# Side-chain swaps in an antibody Fv against a bacterial NIL domain-containing protein

Target, a bacterial NIL domain-containing protein: MRDRLRLTFEKDKVAEPAVCQMAKQFDVTFSIRRANIETDSGWMDLELQGSDAEIDRAIEYLEGLGVRVTPAGGDVMVG

Starting heavy (HC) and light (LC) chains, each numbered sequentially: VH: QVQLVESGGGVVQPGRSLRLSCAASGFTLSDYTMHWVRQAPGKGLEWVAVIWLDEERKYYTDSVKGRFTISRDNSKNTLYLQMNTLRAEDTAVYYCARMLLRVGPKFVKFMDVWGKGTTVTVSS VL: DIQMTQSPSSLSASVGDRVTITCRASQSVKNDLNWYQQKPGKAPKLLIYAASSLQSGVPSRFSGSGSGTDFTLTISSLQPEDFATYYCQQTYSYPFTFGGGTKVEIK

Here is the predicted structure of the unmutated complex.
Amino acid sequence: MRDRLRLTFEKDKVAEPAVCQMAKQFDVTFSIRRANIETDSGWMDLELQGSDAEIDRAIEYLEGLGVRVTPAGGDVMVG
Amino acid sequence: QVQLVESGGGVVQPGRSLRLSCAASGFTLSDYTMHWVRQAPGKGLEWVAVIWLDEERKYYTDSVKGRFTISRDNSKNTLYLQMNTLRAEDTAVYYCARMLLRVGPKFVKFMDVWGKGTTVTVSS
Amino acid sequence: DIQMTQSPSSLSASVGDRVTITCRASQSVKNDLNWYQQKPGKAPKLLIYAASSLQSGVPSRFSGSGSGTDFTLTISSLQPEDFATYYCQQTYSYPFTFGGGTKVEIK
């Protein structure tokens, strides 16, 4: 399975090794498609590959750390 | 003091609709995955639905897909379950539950706060 | 869906007995397994999370063990207040299914 996500890192969250720790804990692989990382904020477009269960667990982990995770691409215009 | 209170249960005929509410106090509802769990009379617990923090992901047990919709209103700190096309087998006590995703640095998933339940009876 | 098979469905035991309840998953849920206690007319209460971690405020006579597909809840010395129904729940893959429950009756 593949899932395209935008990770948004707000104040204080950019210093956390969130993607590295995610990759160590879950049976997923990822590809960074685009990123813009500043000192205290940023965003990253990831493509995750794994089983549906492992992708869900990885996203739940990231959200639990306070990383905002939204779908990347398509026609989703959700505010 | 962390609390969940369900409401909106009642007796309805098959094919009708009900909306359940779950009011949260003592915490911000949108910081957690929120779940509905039901229990038919004399039976075990059945997981029903989840809504995630970002509201983009929702999952349902198969028997309610297409009929039930989970949602929330962050301004009212309230979770909802819209139940359409009700059937006799939907008769149950419905609980809302908060799922904790961390204990300290550890990733975990368990339902740490439950409401007291609201009863839905679907009968002719 | 991951099916959770809980056994026994009921048991009777005396105060002080060691009680063991098992839960089997139809496929691996790793350590994503919780145990809940439910007394009549009340909402469930968490006892054990992550297969073996004891929730705060839960008496140490409760313990959990297992991983993958086979899990056990143990009550080392049954007390009168332990009369209840116990449920396992996997939280590895949606839907987060529960076991069928085990009713523990005190003789």

All structures and binding effects described here are computed predictions, and none has been measured.

## HC Trp52 to Phe, HC Val103 to Pro, LC Phe96 to Tyr

HC Trp52 rests against target Asp56, Ile59 and Glu60, HC Val103 makes no lasting contact, and LC Phe96 grazes target Glu60. With all three swaps, the modelled interface improves. This mutant becomes the template, the best design so far, on which new mutants are built and judged.

HC Phe52 covers target Ile59, Glu60 and Glu63, while HC Pro103 settles against target Tyr61, Gly64 and Leu65. LC Tyr96 hydrogen-bonds to target Glu60, and the backbones of HC Gly104 and Phe107 now bond to target Gln25. Proline may steady the CDR-H3 loop, but no single swap can take the credit.

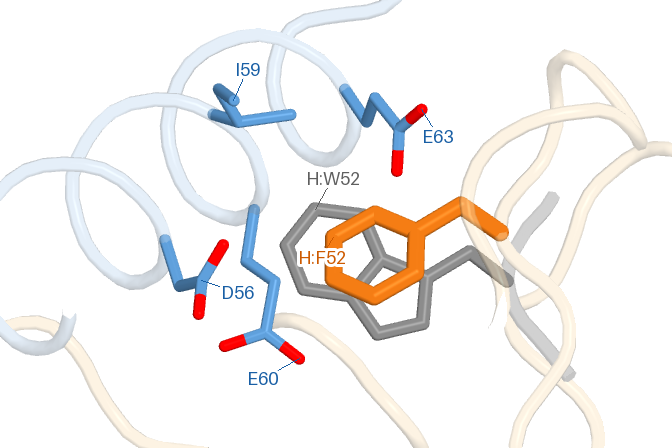
HC Trp52 to Phe beside target Asp56, Ile59, Glu60 and Glu63, with the old side chain gray, the new one orange and the target blue. Only one of the repeated predictions is pictured each time, with dashes for its possible hydrogen bonds; only those that persist from model to model count as bonds in the text.

## HC Pro105 to Arg

HC Pro105, in CDR-H3, only brushes target Gln25. The mutant ranks far lower and is dropped. No reliable binding pose emerges. So light a contact explains little, and proline's rigid ring may matter more for shaping the loop.

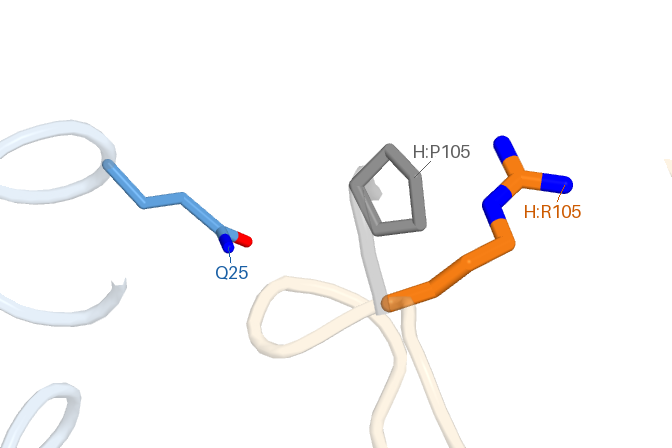
HC Pro105 to Arg, overlaid on the template's pose, near target Gln25.

## HC Phe107 to Lys

HC Phe107 lies against target Phe26, Glu60 and Tyr61, and its backbone bonds to target Gln25. The modelled interface deteriorates sharply, so Phe stays. The mutant cannot be placed with confidence. A flexible, charged lysine is probably a poor substitute for a ring among aromatic neighbours.

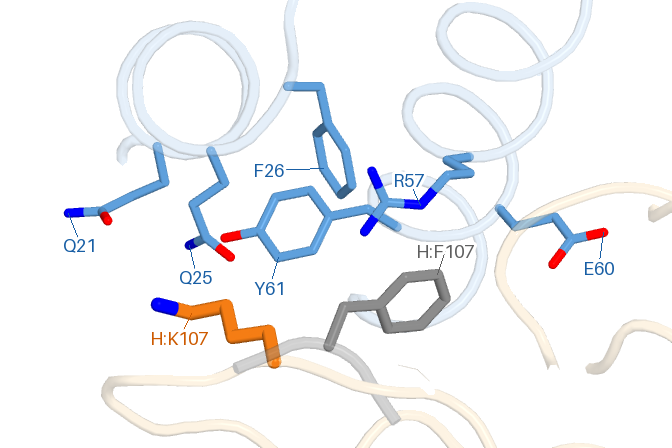
HC Phe107 to Lys with target Gln21, Gln25, Phe26, Arg57, Glu60 and Tyr61.

## HC Phe52 to Val, HC Asp54 to Ser, HC Leu101 to Pro

HC Phe52 covers target Ile59, Glu60 and Glu63. HC Asp54 touches target Thr70 and sits near the similarly charged Glu63, while HC Leu101 contacts target Glu60 and Gly64. This mutant ranks much worse and is set aside. Its pose is uncertain. Valine may be too short to replace the ring, or proline may distort CDR-H3, but the effects cannot be separated.

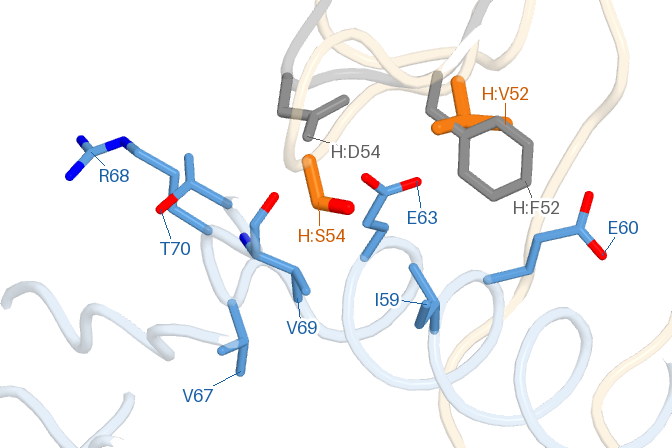
HC Phe52 to Val and Asp54 to Ser, overlaid on the template's pose, with target Ile59, Glu60, Glu63 and Val67 through Thr70.

## HC Asp54 to Ser

Here the CDR-H2 aspartate beside target Glu63 and Thr70 changes alone. The mutant ranks higher and becomes the template. HC Ser54 makes a backbone hydrogen bond to target Glu63. Removing a negative charge probably lets the loop approach that carboxylate without repulsion. The previous mutant's loss therefore likely came from its other swaps.

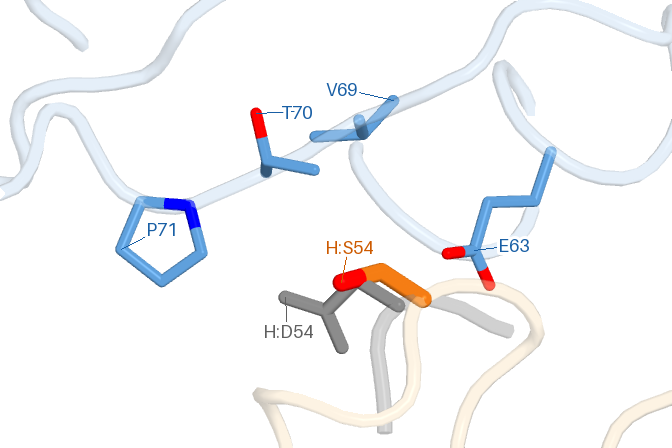
HC Asp54 to Ser with target Glu63, Val69, Thr70 and Pro71.

## HC Met99 to His

HC Met99, at the base of CDR-H3, makes only glancing contact with target Glu60. The modelled interface deteriorates greatly, and Met is retained.

Histidine touches just as lightly. Elsewhere, HC Leu53 and Ser54 lose their backbone bonds to target Glu63, and HC Lys109 stops packing against target Glu60, though HC Phe107 gains contact with target Arg57. Methionine may support the surrounding loops in a way that a stiffer, polar ring cannot.

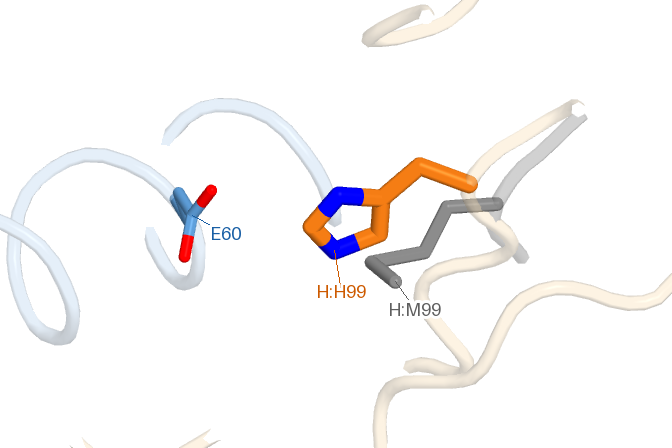
HC Met99 to His near target Glu60.

## HC Pro103 to Lys, LC Tyr92 to Arg, LC Tyr94 to Ile

HC Pro103 sits on target Tyr61, Gly64 and Leu65. LC Tyr92 lies along target Ala53, Glu54 and Arg57, hydrogen-bonding to Glu54. LC Tyr94 contacts target Asp56 and hydrogen-bonds to Glu60. The combination ranks far lower and is discarded.

No dependable pose is found. Both tyrosine hydroxyls and the proline ring disappear together, and LC Arg92 could repel target Arg57, so several causes are plausible.

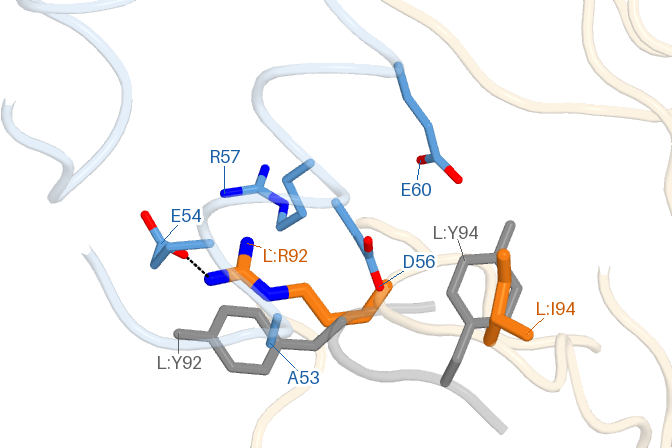
LC Tyr92 to Arg and Tyr94 to Ile with target Ala53, Glu54, Asp56, Arg57 and Glu60.

## HC Leu101 to Gly, HC Phe107 to Tyr, LC Tyr94 to Phe

HC Leu101 touches target Glu60 and Gly64, HC Phe107 meets target Gln25, Phe26, Glu60 and Tyr61, and LC Tyr94 contacts target Asp56 and bonds to Glu60. The mutant ranks much worse, leaving the template unchanged.

HC Tyr107 preserves the old contacts, but HC Gly101 has no steady hold on the target. LC Phe94 still touches target Asp56 yet lacks the hydroxyl to bond to Glu60. The losses around that glutamate are the likelier cause, though neither is isolated.

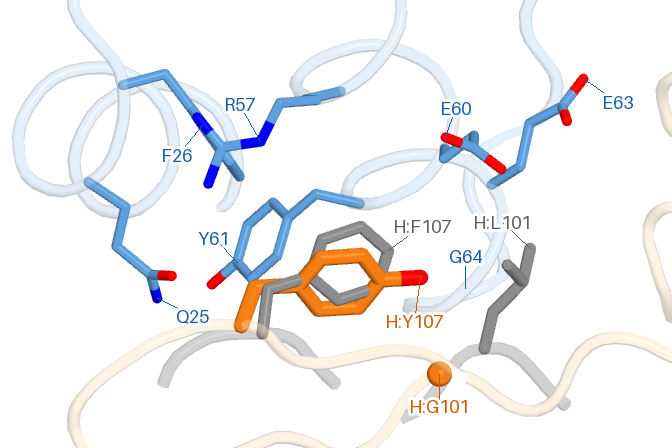
HC Phe107 to Tyr and Leu101 to Gly with target Gln25, Phe26, Arg57, Glu60, Tyr61, Glu63 and Gly64.

## HC Ser54 to Leu, HC Arg57 to Lys, HC Phe107 to Ile

HC Ser54 bonds through its backbone to target Glu63. HC Arg57 forms salt bridges with target Asp3 and Asp56 and leans on Ile59, while HC Phe107 occupies the target's Phe26 and Tyr61 patch. The modelled interface deteriorates markedly, and none of the swaps is kept.

HC Leu54 and Lys57 retain their predecessors' contacts. HC Ile107 reaches only target Phe26, giving up Gln25, Glu60 and Tyr61. That makes the missing ring the leading suspect, although the other swaps may contribute.

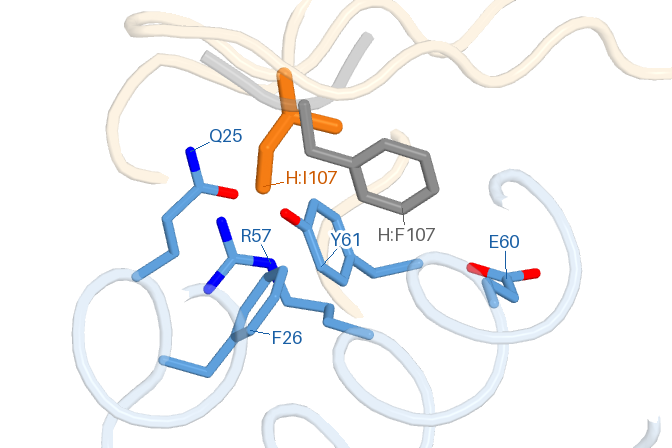
HC Phe107 to Ile with target Gln25, Phe26, Arg57, Glu60 and Tyr61.

## HC Ser30 to Thr

HC Ser30, in CDR-H1, has no regular contact with the target. The ranking is essentially unchanged, so Ser stays. Threonine makes no steady contact either, and its extra methyl group apparently has nothing to pack against.

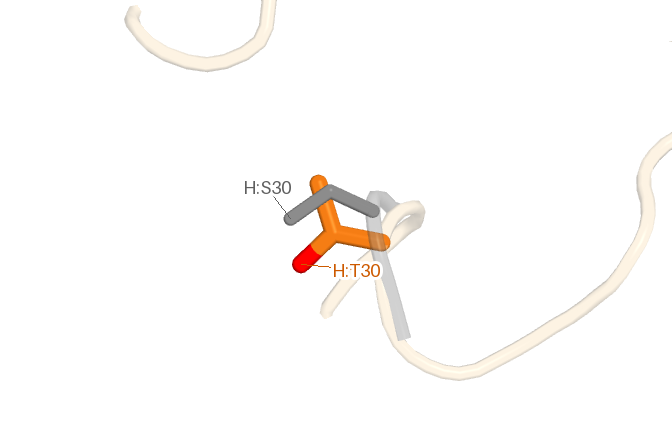
HC Ser30 to Thr, with no target residue near enough to draw.

## LC Lys30 to Arg

LC Lys30 forms a salt bridge with target Glu54 and lies near the positive target Arg57. The mutant ranks about level with the template, which stands. Arginine reproduces both the attraction and the like-charge encounter, so either basic residue seems to serve.

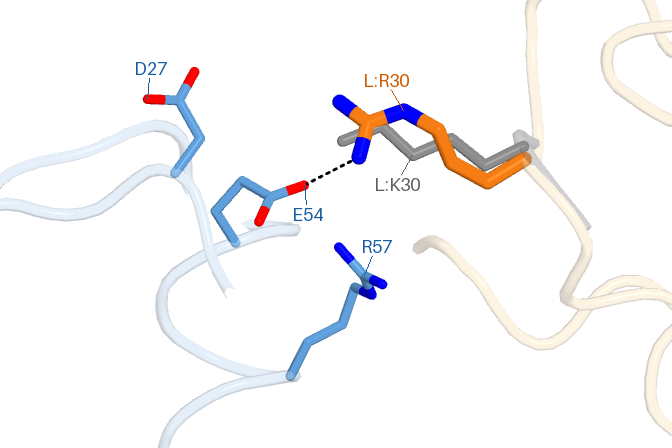
LC Lys30 to Arg with target Asp27, Glu54 and Arg57.

## HC Phe107 to Ser

The ring of HC Phe107 spans target Phe26, Glu60 and Tyr61, with its backbone bonded to Gln25. This mutant ranks lower and is not carried forward.

Serine keeps the backbone bond, adds a side-chain bond to target Gln25 and still touches Tyr61. It loses target Phe26 and Glu60, and HC Pro103 slips off target Gly64. The new hydrogen bond apparently cannot make up for the ring's broad packing.

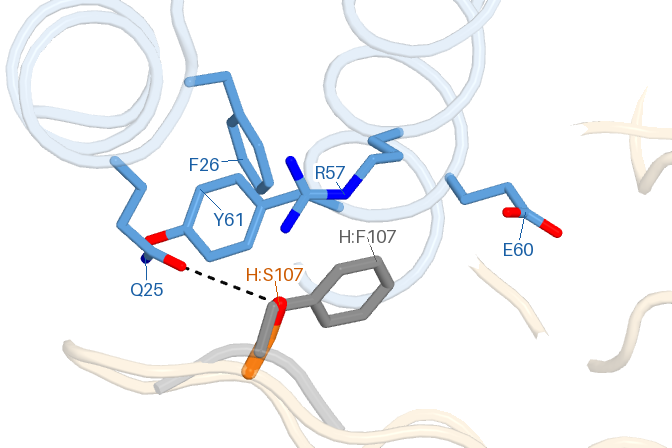
HC Phe107 to Ser with target Gln25, Phe26, Arg57, Glu60 and Tyr61.

## HC Thr33 to Gln

HC Thr33, in CDR-H1, just skims target Glu60 and Glu63. The modelled interface improves, and this mutant takes over as the template.

HC Gln33 packs against target Glu60 and hydrogen-bonds to it. The longer side chain probably closes a gap, bringing an amide donor to the carboxylate. The gain comes even though HC Leu101 loses contact with target Gly64 and HC Lys109 sits near the like-charged target Arg57.

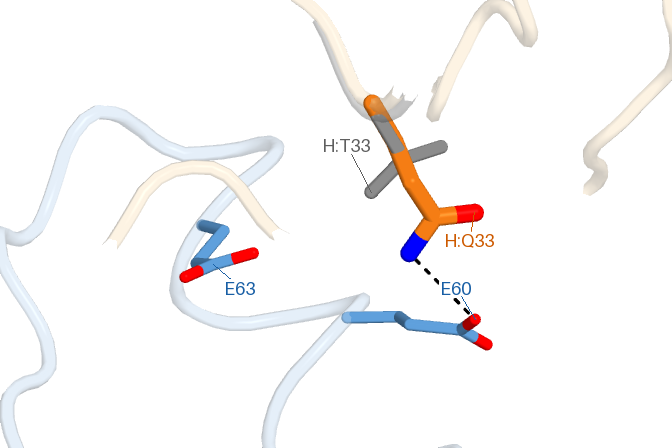
HC Thr33 to Gln with target Glu60 and Glu63.

## HC Leu53 to Tyr, HC Arg57 to Tyr, LC Tyr96 to Phe

HC Leu53 rests on target Glu63 and bonds to it through the backbone. HC Arg57 pairs with target Asp3 and Asp56, and LC Tyr96 hydrogen-bonds to target Glu60. The mutant ranks far worse and is rejected.

It has no trustworthy pose. The swaps remove a positive charge and a hydroxyl that both faced acidic residues, and they add bulk to CDR-H2. Any of these could be responsible.

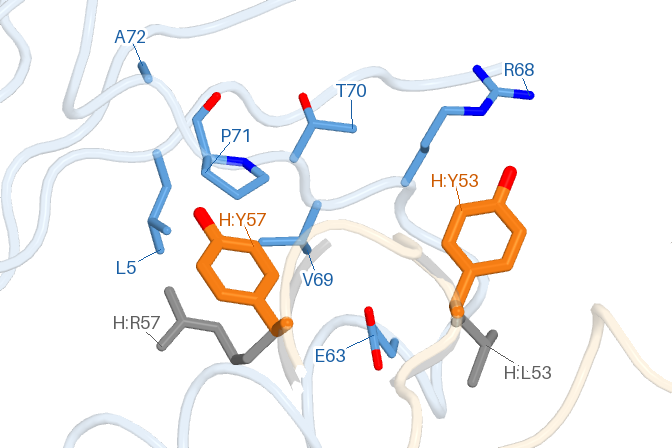
HC Arg57 to Tyr and Leu53 to Tyr, overlaid on the template's pose, with target Leu5, Glu63 and Arg68 through Ala72.

## HC Ser54 to Ala, HC Gly104 to Leu, LC Asp32 to Glu

HC Ser54 touches target Thr70 and makes a backbone bond to Glu63. The backbone of HC Gly104 bonds to target Gln25, and LC Asp32 forms a salt bridge with target Arg57. The ranking hardly moves, and the template is retained.

HC Ala54 keeps serine's contacts, LC Glu32 keeps its bridge and adds packing, and HC Leu104 reaches target Leu65. However, the backbone bonds from HC 104 and 107 to target Gln25 vanish, as does the bridge from HC Arg57 to target Asp56. Gains and losses may cancel.

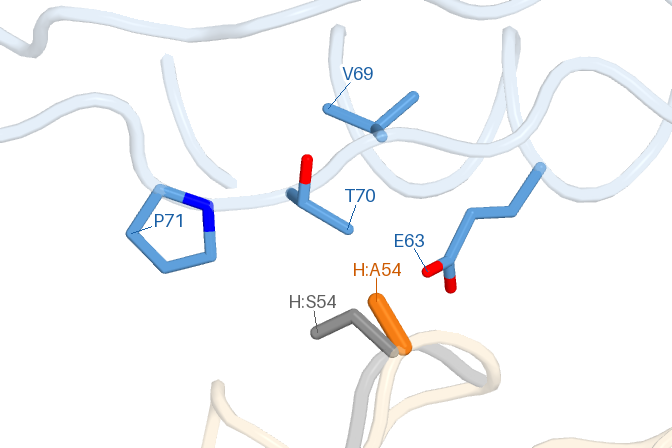
HC Ser54 to Ala with target Glu63, Val69, Thr70 and Pro71.

## HC Ser54 to Gly

HC Ser54 sits against target Thr70, its backbone bonded to Glu63. The mutant ranks much the same, so Ser remains. Glycine loses the contact with target Thr70 but keeps the backbone bond. This suggests that the earlier gain here came from removing aspartate's charge, with serine's hydroxyl adding little.

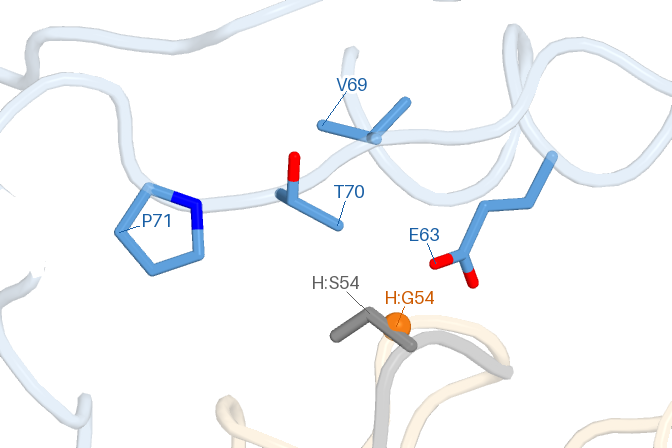
HC Ser54 to Gly with target Glu63, Val69, Thr70 and Pro71.

## The best design

The best design carries HC Thr33 to Gln, Trp52 to Phe, Asp54 to Ser and Val103 to Pro, plus LC Phe96 to Tyr. It ranks far higher than the start, and its interface is confidently predicted.

Final sequences: VH: QVQLVESGGGVVQPGRSLRLSCAASGFTLSDYQMHWVRQAPGKGLEWVAVIFLSEERKYYTDSVKGRFTISRDNSKNTLYLQMNTLRAEDTAVYYCARMLLRPGPKFVKFMDVWGKGTTVTVSS VL: DIQMTQSPSSLSASVGDRVTITCRASQSVKNDLNWYQQKPGKAPKLLIYAASSLQSGVPSRFSGSGSGTDFTLTISSLQPEDFATYYCQQTYSYPYTFGGGTKVEIK

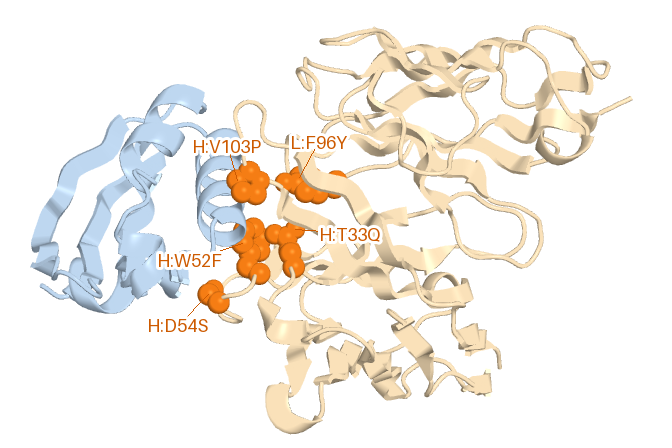
The final complex, with the target pale blue, the binder pale orange and the side chains that differ from the start as orange spheres.

## What this target wants from a binder

The predictions favor surrounding target Glu60 with hydrogen-bond donors and positive charge, supplied by HC Gln33, HC Lys109, LC Tyr94 and LC Tyr96. Beside target Glu63, they favor a small, uncharged residue at HC 54.

They also favor a ring at HC 107 against target Phe26 and Tyr61. HC Pro103 on target Tyr61, Gly64 and Leu65, and HC Phe52 on target Ile59, complete the nonpolar packing, though neither is tested alone. Around the edge, the favored design matches charges: HC Arg57 with target Asp3 and Asp56, a basic LC 30 with target Glu54, and an acidic LC 32 with target Arg57. LC Tyr92 adds packing and a hydrogen bond at target Glu54.

The predictions argue against a negative charge at HC 54, a charged or small polar residue at HC 107, and stripping contacts from target Glu60. They also favor keeping HC Met99 and Pro105, which scarcely touch the target but may hold the loops in shape.